# A nanobody against a Chloroflexota nitroreductase

The site on this Chloroflexota nitroreductase posed a problem of mixed chemistry. Its strands and loops set a few hydrophobic side chains among acidic, basic and amide groups. A binder had to cover the nonpolar surface while replacing the hydrogen bonds that polar groups give up when water is displaced. All structures and outcomes here are computed predictions, and none has been tested experimentally.

Target sequence: MQFRFNVIRVISKIHGYIYSGSGGRIGKKLGNQDIALLTTIGRKSGKRRNVPLAVIGHEEKYLIIGSFGGSPVHPAWFLNVESNPDVQIRLGSKVINASASIIRKSDDEYEKLWNKAVSVYQGFDSYKRATDREIPIIVLSPEN

Starting nanobody: EVQLVESGGGLVQAGGSLRLSCVASGIGANVDYMAWYRQPPGNERDWVATISRSAKGYADSVKGRFTVSRDNAKNTLYLQMNSLEPEDTATYYCWDIFKEIWGQGTLVTVSS

The predicted pose of the binder on its target:
């Protein structure tokens, strides 16, 4: 289990490097999934942290899912967002600043947004079943 | 293009105070997502403080002594440094986090 998540971390670093380095030309899709490059501000270091994530359009906002492949621990980027909700998103060649809102299982809209995410990628349900951790949904609202 | 210019550095005795400024200029300039870094002599740049639209953050070594702030009307970022120690001696840089633009730096020397 830990080895699998370490492999995921390495692949994500390579993907993020290629996505950023190509100006968004390479890495914006993974199979049928649209990929955003999320930049968070590190909670302990103050440094930029880039991570490629599946992204789902929702109204004039975007959804990302803190599934971390079903890991029992939250991904580092989620902890950064909890500490500082100001983020940057790369969507192909487009780069925008955004504010993050965390939607938890206790929130009324959680199930609706979760079902929307699963309709795009059914694997999110498999990740949810693989862990007792409550998987958060993050809504990214573009800033002007 | 956006430029960042720091000022306010100088020589100060241990226990003293300094206020650093960083002015952002150019088309599209703002101080919405900013950080202070410092580079001690012969060392790498270390994070000092961050100020974004929603949050502030500080390195453990400066928490309680340094305060980051800004004046949006003047496109100016500030770092108030109190209770300065010789270990605070460094060149201080402002950094636009999302534009990835560095200032030129201002030297702070804290004598014992």
């Amino acid at each position: 289990m830990q080895f699998r998540f370490n492999v995921i971390r390495v692949i994500s670093k390579i993907h993020g490097y290629i996505y950023s380095g190509s100006g968004g030309r390479i890495g914006k899709k993974l199979g049928n999934q649209d990929i955003a490059l999320l930049t968070t501000i590190g909670r302990k270091s103050g440094k930029r942290r880039n991570v490629p994530l599946a992204v789902i359009g929702h109204e004039e906002k975007y959804l990302i899912i803190g599934s971390f492949g079903g890991s029992p621990v939250h991904p580092a980027w989620f902890l950064n967002v909890e500490s500082n909700p100001d983020v940057q998103i790369r969507l192909g060649s487009k780069v925008i600043n955004a504010s993050a809102s965390i939607i938890r299982k206790s929130d009324d809209e959680y199930e609706k947004l979760w079902n929307k995410a699963v309709s795009v990628y059914q694997g999110f349900d498999s990740y949810k079943r693989a862990t007792d951790r409550e998987i958060p949904i993050i809504v990214l609202s573009p800033e002007n | 293009e956006v430029q960042l210019v720091e000022s306010g550095g100088g020589l100060v005795q241990a226990g003293g105070s300094l206020r650093l400024s960083c002015v952002a200029s150019g088309i599209g300039a703002n101080v919405d997502y900013m950080a202070w870094y410092r580079q001690p002599p012969g060392n790498e740049r270390d994070w000092v403080a961050t100020i974004s639209r929603s949050a502030k953050g500080y390195a453990d070594s400066v928490k309680g002594r340094f305060t980051v702030s800004r004046d949006n009307a003047k496109n100016t970022l500030y770092l108030q440094m109190n209770s300065l120690e010789p270990e605070d001696t460094a060149t201080y840089y402002c950094w636009d986090i999302f534009k990835e633009i560095w200032g030129q730096g201002t030297l702070v020397t804290v004598s014992s």

Residues are numbered sequentially along each chain, not by an antibody scheme. In the starting model, the nanobody's CDR2 gathered around target Asn84, Pro85 and Asp86, with CDR1 alongside. CDR3 lay against target Ile41, Arg48 and the strand from Asp86 to Gln88. Each mutant was built on, and compared with, the best design so far, called the template.

## 1. Y33Q

Binder Tyr33, in CDR1, packed against target Asp86 and Asn97. With Y33Q in place, the binder was predicted to underperform the template by a wide margin. No reliable binding pose emerged. Glutamine can form hydrogen bonds, but it probably could not replace the broad, rigid face of the ring.

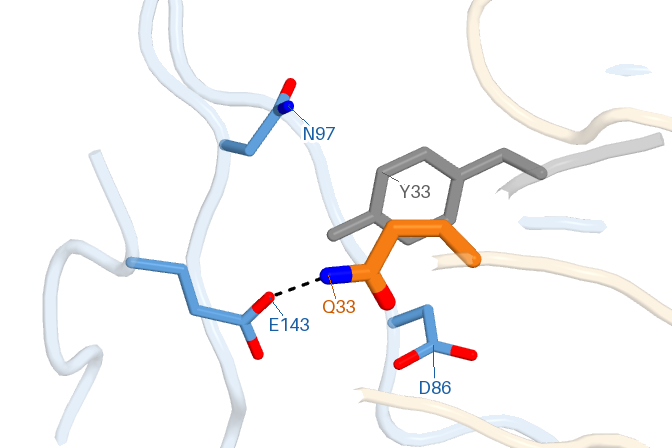
Y33Q beside target Asp86, Asn97 and Glu143, with the old side chain in gray, the new one in orange and target residues in blue. Here and below, any dashes link polar atoms that lie close in one sampled model; only those that persist from model to model count as bonds in the text.

## 2. F98L

Binder Phe98, in CDR3, rested on target Ile41, Asp86, Val87 and Gln88, and made a backbone hydrogen bond to Gln88. The predicted effect of F98L on binding was strongly negative. The mutant could not be placed with confidence. Leucine is also nonpolar, which suggested that the size and flat shape of phenylalanine mattered beyond its hydrophobicity.

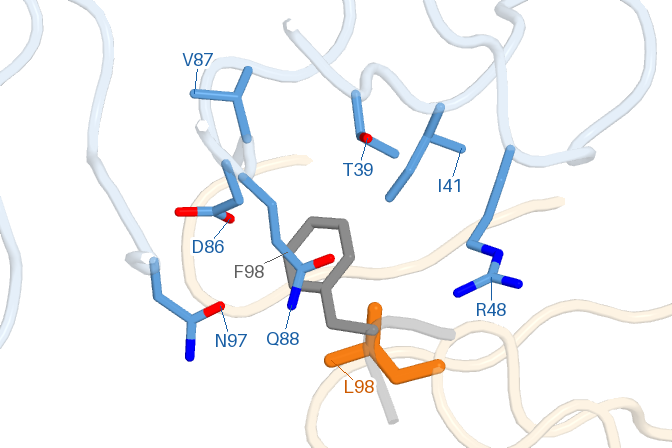
F98L among target Ile41, Asp86, Val87 and Gln88.

## 3. Y33L/A55V/F98D

This mutant replaced both of those binder rings, along with CDR2 Ala55, which touched target Asn84. With the three substitutions applied, predicted binding was greatly reduced, and the pose became uncertain. An aspartate at 98 would put negative charge near target Ile41 and Asp86, a plausible liability, although its effect could not be separated from the other two.

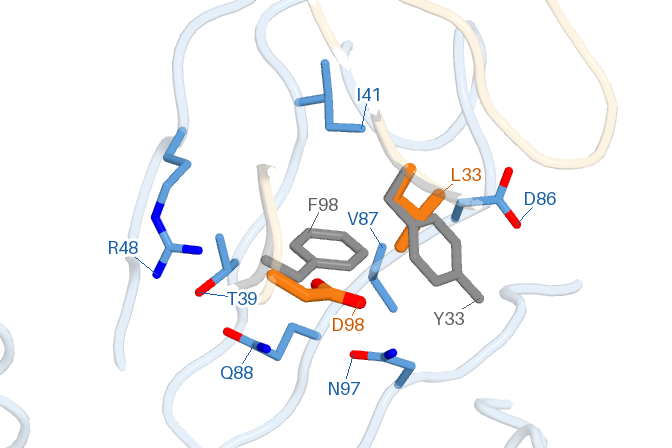
F98D and Y33L, laid onto the template's pose, near target Ile41, Asp86, Gln88 and Asn97.

## 4. A55I/F98P/E100S

Binder Ala55 and Phe98 changed again, now with CDR3 Glu100, which packed against target Arg48 and formed a salt bridge with it. This mutant appeared to fall far short of the template, and no convincing complex was modelled. Proline removes both the ring and the backbone NH at 98, making it a reasonable but unproven suspect.

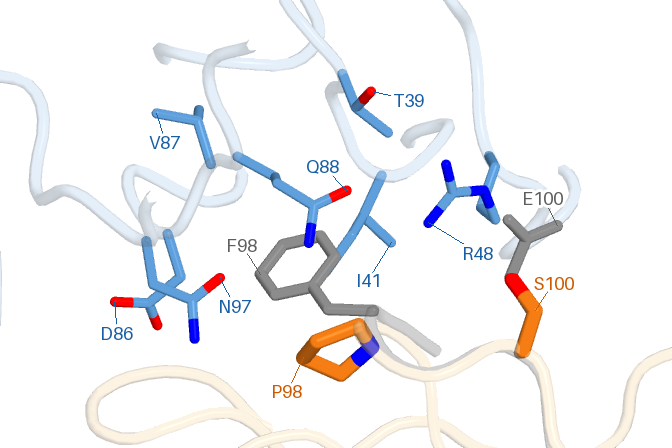
F98P and E100S, laid onto the template's pose, with target Ile41, Arg48, Val87 and Gln88.

## 5. Y33L

Leucine alone replaced binder Tyr33, the neighbor of target Asp86 and Asn97. The computed effect on binding was again strongly negative.

Leu33 still touched target Asp86 but no longer reached Asn97, and CDR2 engaged the target differently. Binder Ser52 lost its packing and hydrogen bond to Asp86, and Ser54 lost its backbone hydrogen bond there. Binder Arg53 gained packing and a salt bridge with Asp86, apparently without making up the loss. Taken with Y33Q, this suggested that the tyrosine ring helped support the polar network around that aspartate.

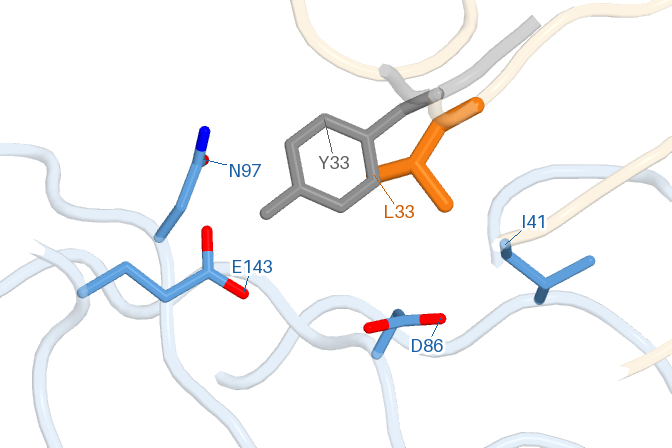
Y33L with target Ile41, Asp86, Asn97 and Glu143.

## 6. I97P

Binder Ile97, in CDR3, packed on target Ile41 and Arg48 and made a backbone hydrogen bond to Arg48. With I97P applied, binding was expected to be sharply reduced. No dependable pose remained. Proline offers less nonpolar reach, restricts the backbone and cannot donate a hydrogen bond, any of which could have unseated the loop.

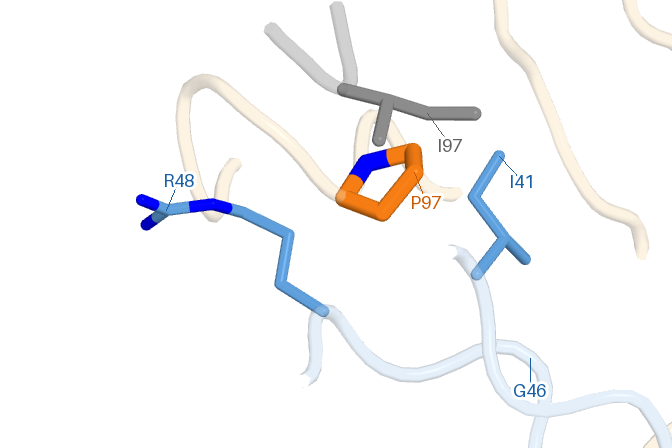
I97P next to target Ile41, Gly46 and Arg48.

## 7. E100R

This substitution reversed the charge of binder Glu100, the salt-bridge partner of target Arg48. The mutant was predicted to roughly match the template, which was retained. Arg100 still packed against Arg48, despite bringing like charges together. The salt bridge therefore probably contributed little, as is common where water screens charged groups.

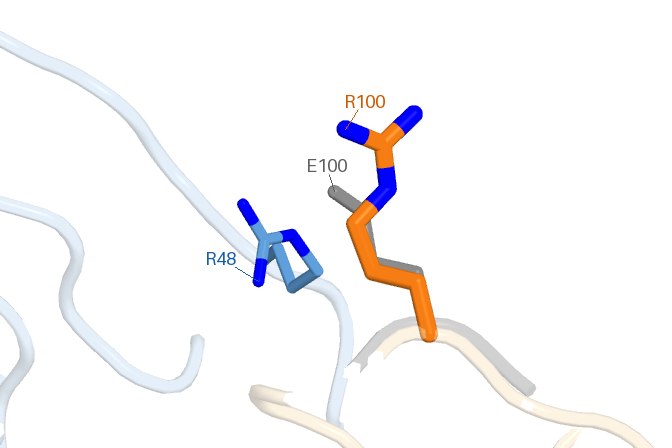
E100R beside target Arg48.

## 8. F98K

Lysine replaced binder Phe98, which had bridged target Ile41 and the Asp86 to Gln88 strand. The modelled effect on binding was severely negative, with no trustworthy pose. Although lysine might in principle pair with target Asp86, a flexible, charged chain seemed a poor stand-in for a ring lying on Ile41 and Val87.

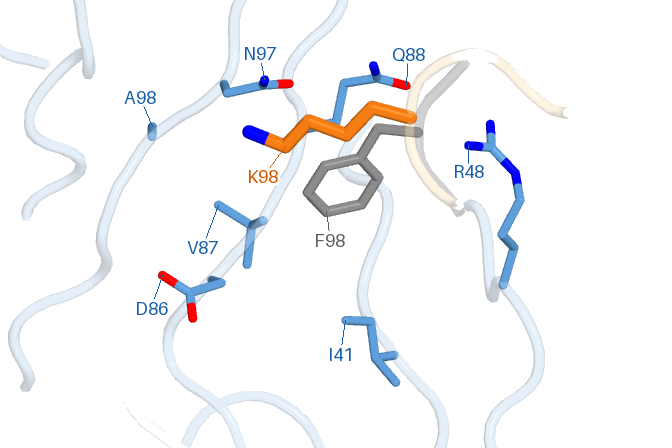
F98K, laid onto the template's pose, among target Ile41, Asp86, Val87 and Gln88.

## 9. I97V/F98Y/E100D

Three conservative substitutions altered the CDR3 residues that covered target Ile41, Arg48 and Asp86 to Gln88. With these applied, predicted binding dropped steeply, and the model settled on no clear pose. Valine and aspartate each shorten a side chain by one carbon, while tyrosine adds a hydroxyl. The fit may have been too close for such adjustments, but the result did not show that tyrosine alone was harmful.

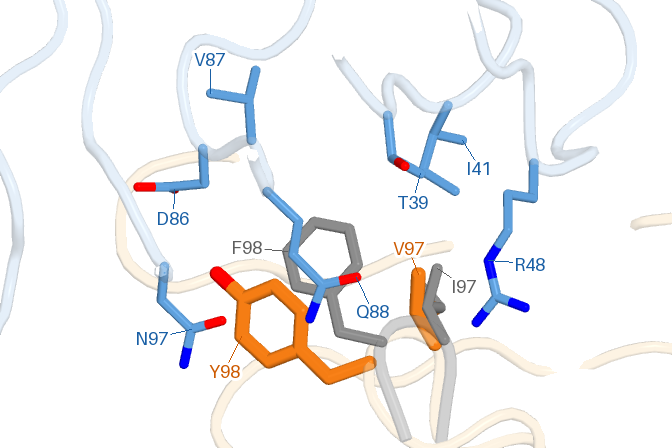
F98Y and I97V with target Ile41, Arg48, Val87 and Gln88.

## 10. F98M

Methionine took the place of binder Phe98 against target Ile41, Asp86, Val87 and Gln88. With F98M in place, the binder was predicted to perform far below the template.

Met98 packed on target Thr39, Ile41 and Gln88 but left Asp86 and Val87, and its backbone hydrogen bond moved from Gln88 to Arg48. Elsewhere, binder Tyr33, Ser54 and Ala55 lost their packing on target Asp86, Pro85 and Asn84, respectively. The phenyl ring thus appeared to position the whole nanobody, consistent with the other substitutions at 98.

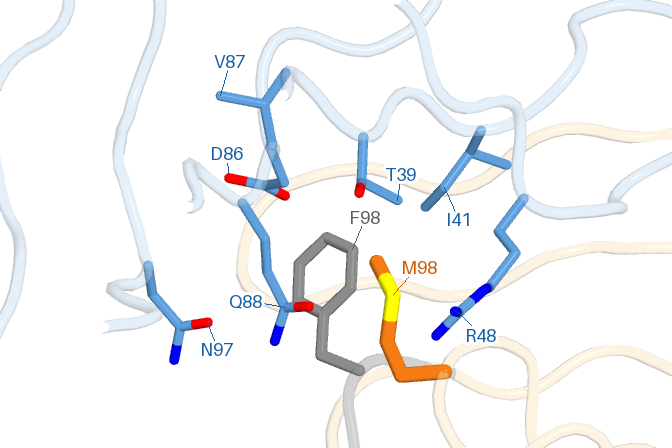
F98M near target Thr39, Ile41, Arg48 and Gln88.

## 11. S54H

Binder Ser54, in CDR2, touched target Pro85 and hydrogen-bonded to Asp86 through both backbone and side chain. The predicted effect of S54H on binding was strongly positive, and this mutant became the template.

His54 kept the Pro85 contact and both kinds of hydrogen bond, and added packing against Asp86. An imidazole can donate a hydrogen bond to a carboxylate, as serine does, while presenting a larger, flat surface. That combination probably explained the gain.

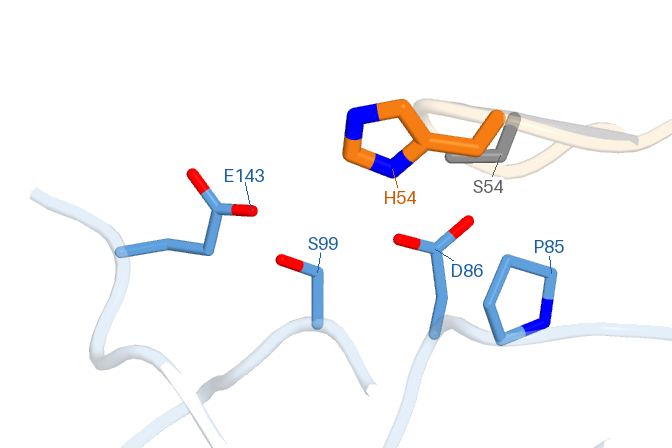
S54H with target Pro85, Asp86, Ser99 and Glu143.

## 12. S52T/A55V/K56I

In CDR2, binder Ser52 hydrogen-bonded to target Asn84 and Asp86 and packed on the latter. Binder Ala55 touched Asn84, while Lys56 had no steady contact. With all three substituted, predicted binding was essentially maintained, and the S54H template stayed.

Thr52 and Val55 reproduced the earlier contacts, Ile56 remained unengaged, and binder Phe98 picked up target Thr39. Threonine's retained hydroxyl probably preserved the network. The tolerance of valine also made A55V a less likely culprit in mutant 3.

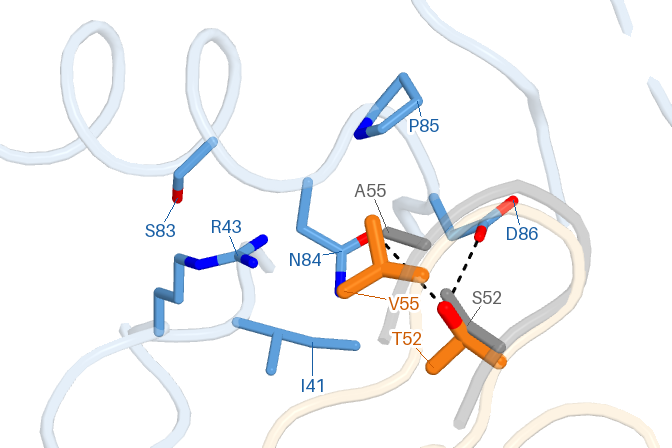
S52T and A55V beside target Asn84, Pro85 and Asp86.

## 13. T50N/H54Y/I97K

Binder Thr50, in CDR2, only grazed target Ile41, Gly46 and Asn84. Binder His54 engaged target Pro85 and Asp86, and Ile97 lay on target Ile41 and Arg48. The mutant was predicted to trail the template badly, and its placement was unreliable. Lysine would bring positive charge to a nonpolar contact beside Arg48, and tyrosine might overshoot the hydrogen bond made by histidine. No single substitution could be held responsible.

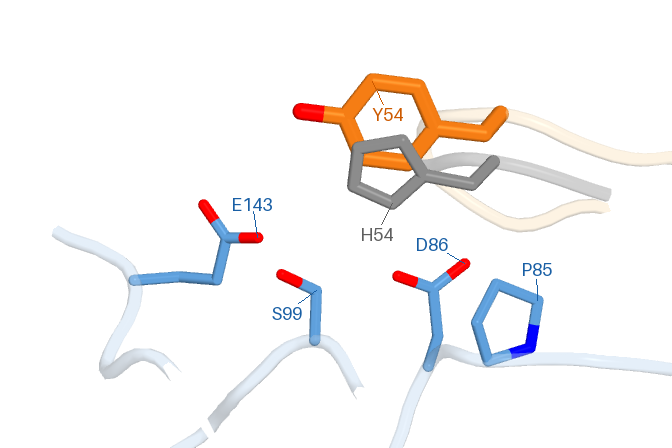
H54Y, laid onto the template's pose, with target Pro85, Asp86, Ser99 and Glu143.

## 14. D32N/S52T/K56I

Binder Asp32, in CDR1, and Lys56 had no lasting target contacts, whereas Ser52 bonded to target Asn84 and Asp86. The computed effect of this combination on binding was positive, and it became the new template, carrying His54 forward.

Thr52 kept the serine's interactions, and neither Asn32 nor Ile56 engaged the target steadily, so the contacts did not explain the gain. Mutant 12 shared S52T/K56I without improving, which pointed to D32N or to keeping Ala55. Removing a negative charge from a binder facing target Asp86 and Glu143 may have helped, but D32N was never tried alone.

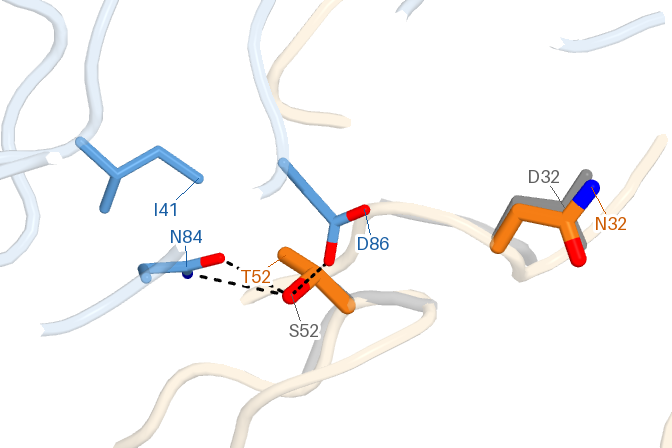
S52T and D32N with target Ile41, Asn84 and Asp86.

## 15. T52K/I97L/E100Q

Binder Thr52 bonded to target Asn84 and Asp86, Ile97 packed on target Ile41 and Arg48, and Glu100 paired with Arg48. With these substitutions applied, binding was expected to be far weaker, and no credible pose was found. Lysine probably could not fit where a short hydroxyl side chain had served, and leucine altered the branching at 97. E100Q seemed the least likely cause, given the tolerance of E100R, though none was isolated.

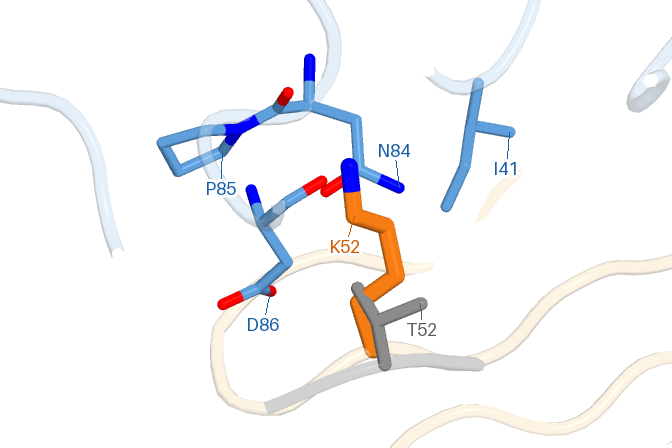
T52K, laid onto the template's pose, near target Asn84, Pro85 and Asp86.

## The best design and what the target favors

The best design was mutant 14, which differed from the start by D32N/S52T/S54H/K56I. It was predicted to bind far better than the starting nanobody, with a confidently modelled interface.

Final nanobody: EVQLVESGGGLVQAGGSLRLSCVASGIGANVNYMAWYRQPPGNERDWVATITRHAIGYADSVKGRFTVSRDNAKNTLYLQMNSLEPEDTATYYCWDIFKEIWGQGTLVTVSS

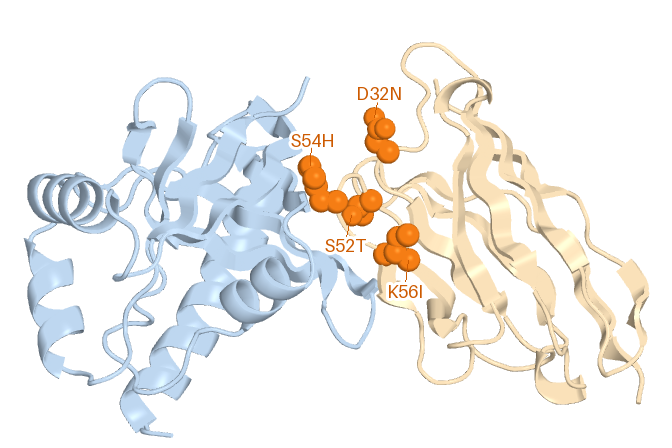
The final complex, with the target in pale blue, the binder in pale orange and side chains that differ from the start as orange spheres.

The predictions favored a binder that surrounded target Asp86 with hydrogen bonds and close packing. That meant a short hydroxyl side chain at binder position 52, the backbone of Arg53, and histidine at 54, the clearest single gain. The Tyr33 ring appeared to support this network. In CDR3, they favored Phe98 across target Ile41 and the Asp86 to Gln88 strand, and Ile97 against Ile41 and Arg48, each with its backbone hydrogen bond intact. Framework Trp47, on target Lys44 to Gly46, and CDR3 Trp95, on target Arg48, also packed in the final model but were never varied.

The models argued against nonaromatic side chains at binder positions 33 and 98 and against proline at 97. Less certainly, they disfavored lysine at 52 or 97 and several simultaneous CDR3 substitutions, even conservative ones. They left the most freedom at 55, 56 and 100, and favored Asn32 only as part of a combination. Overall, this target appeared to reward ring shape and well-placed hydrogen bonds more than additional charge pairs.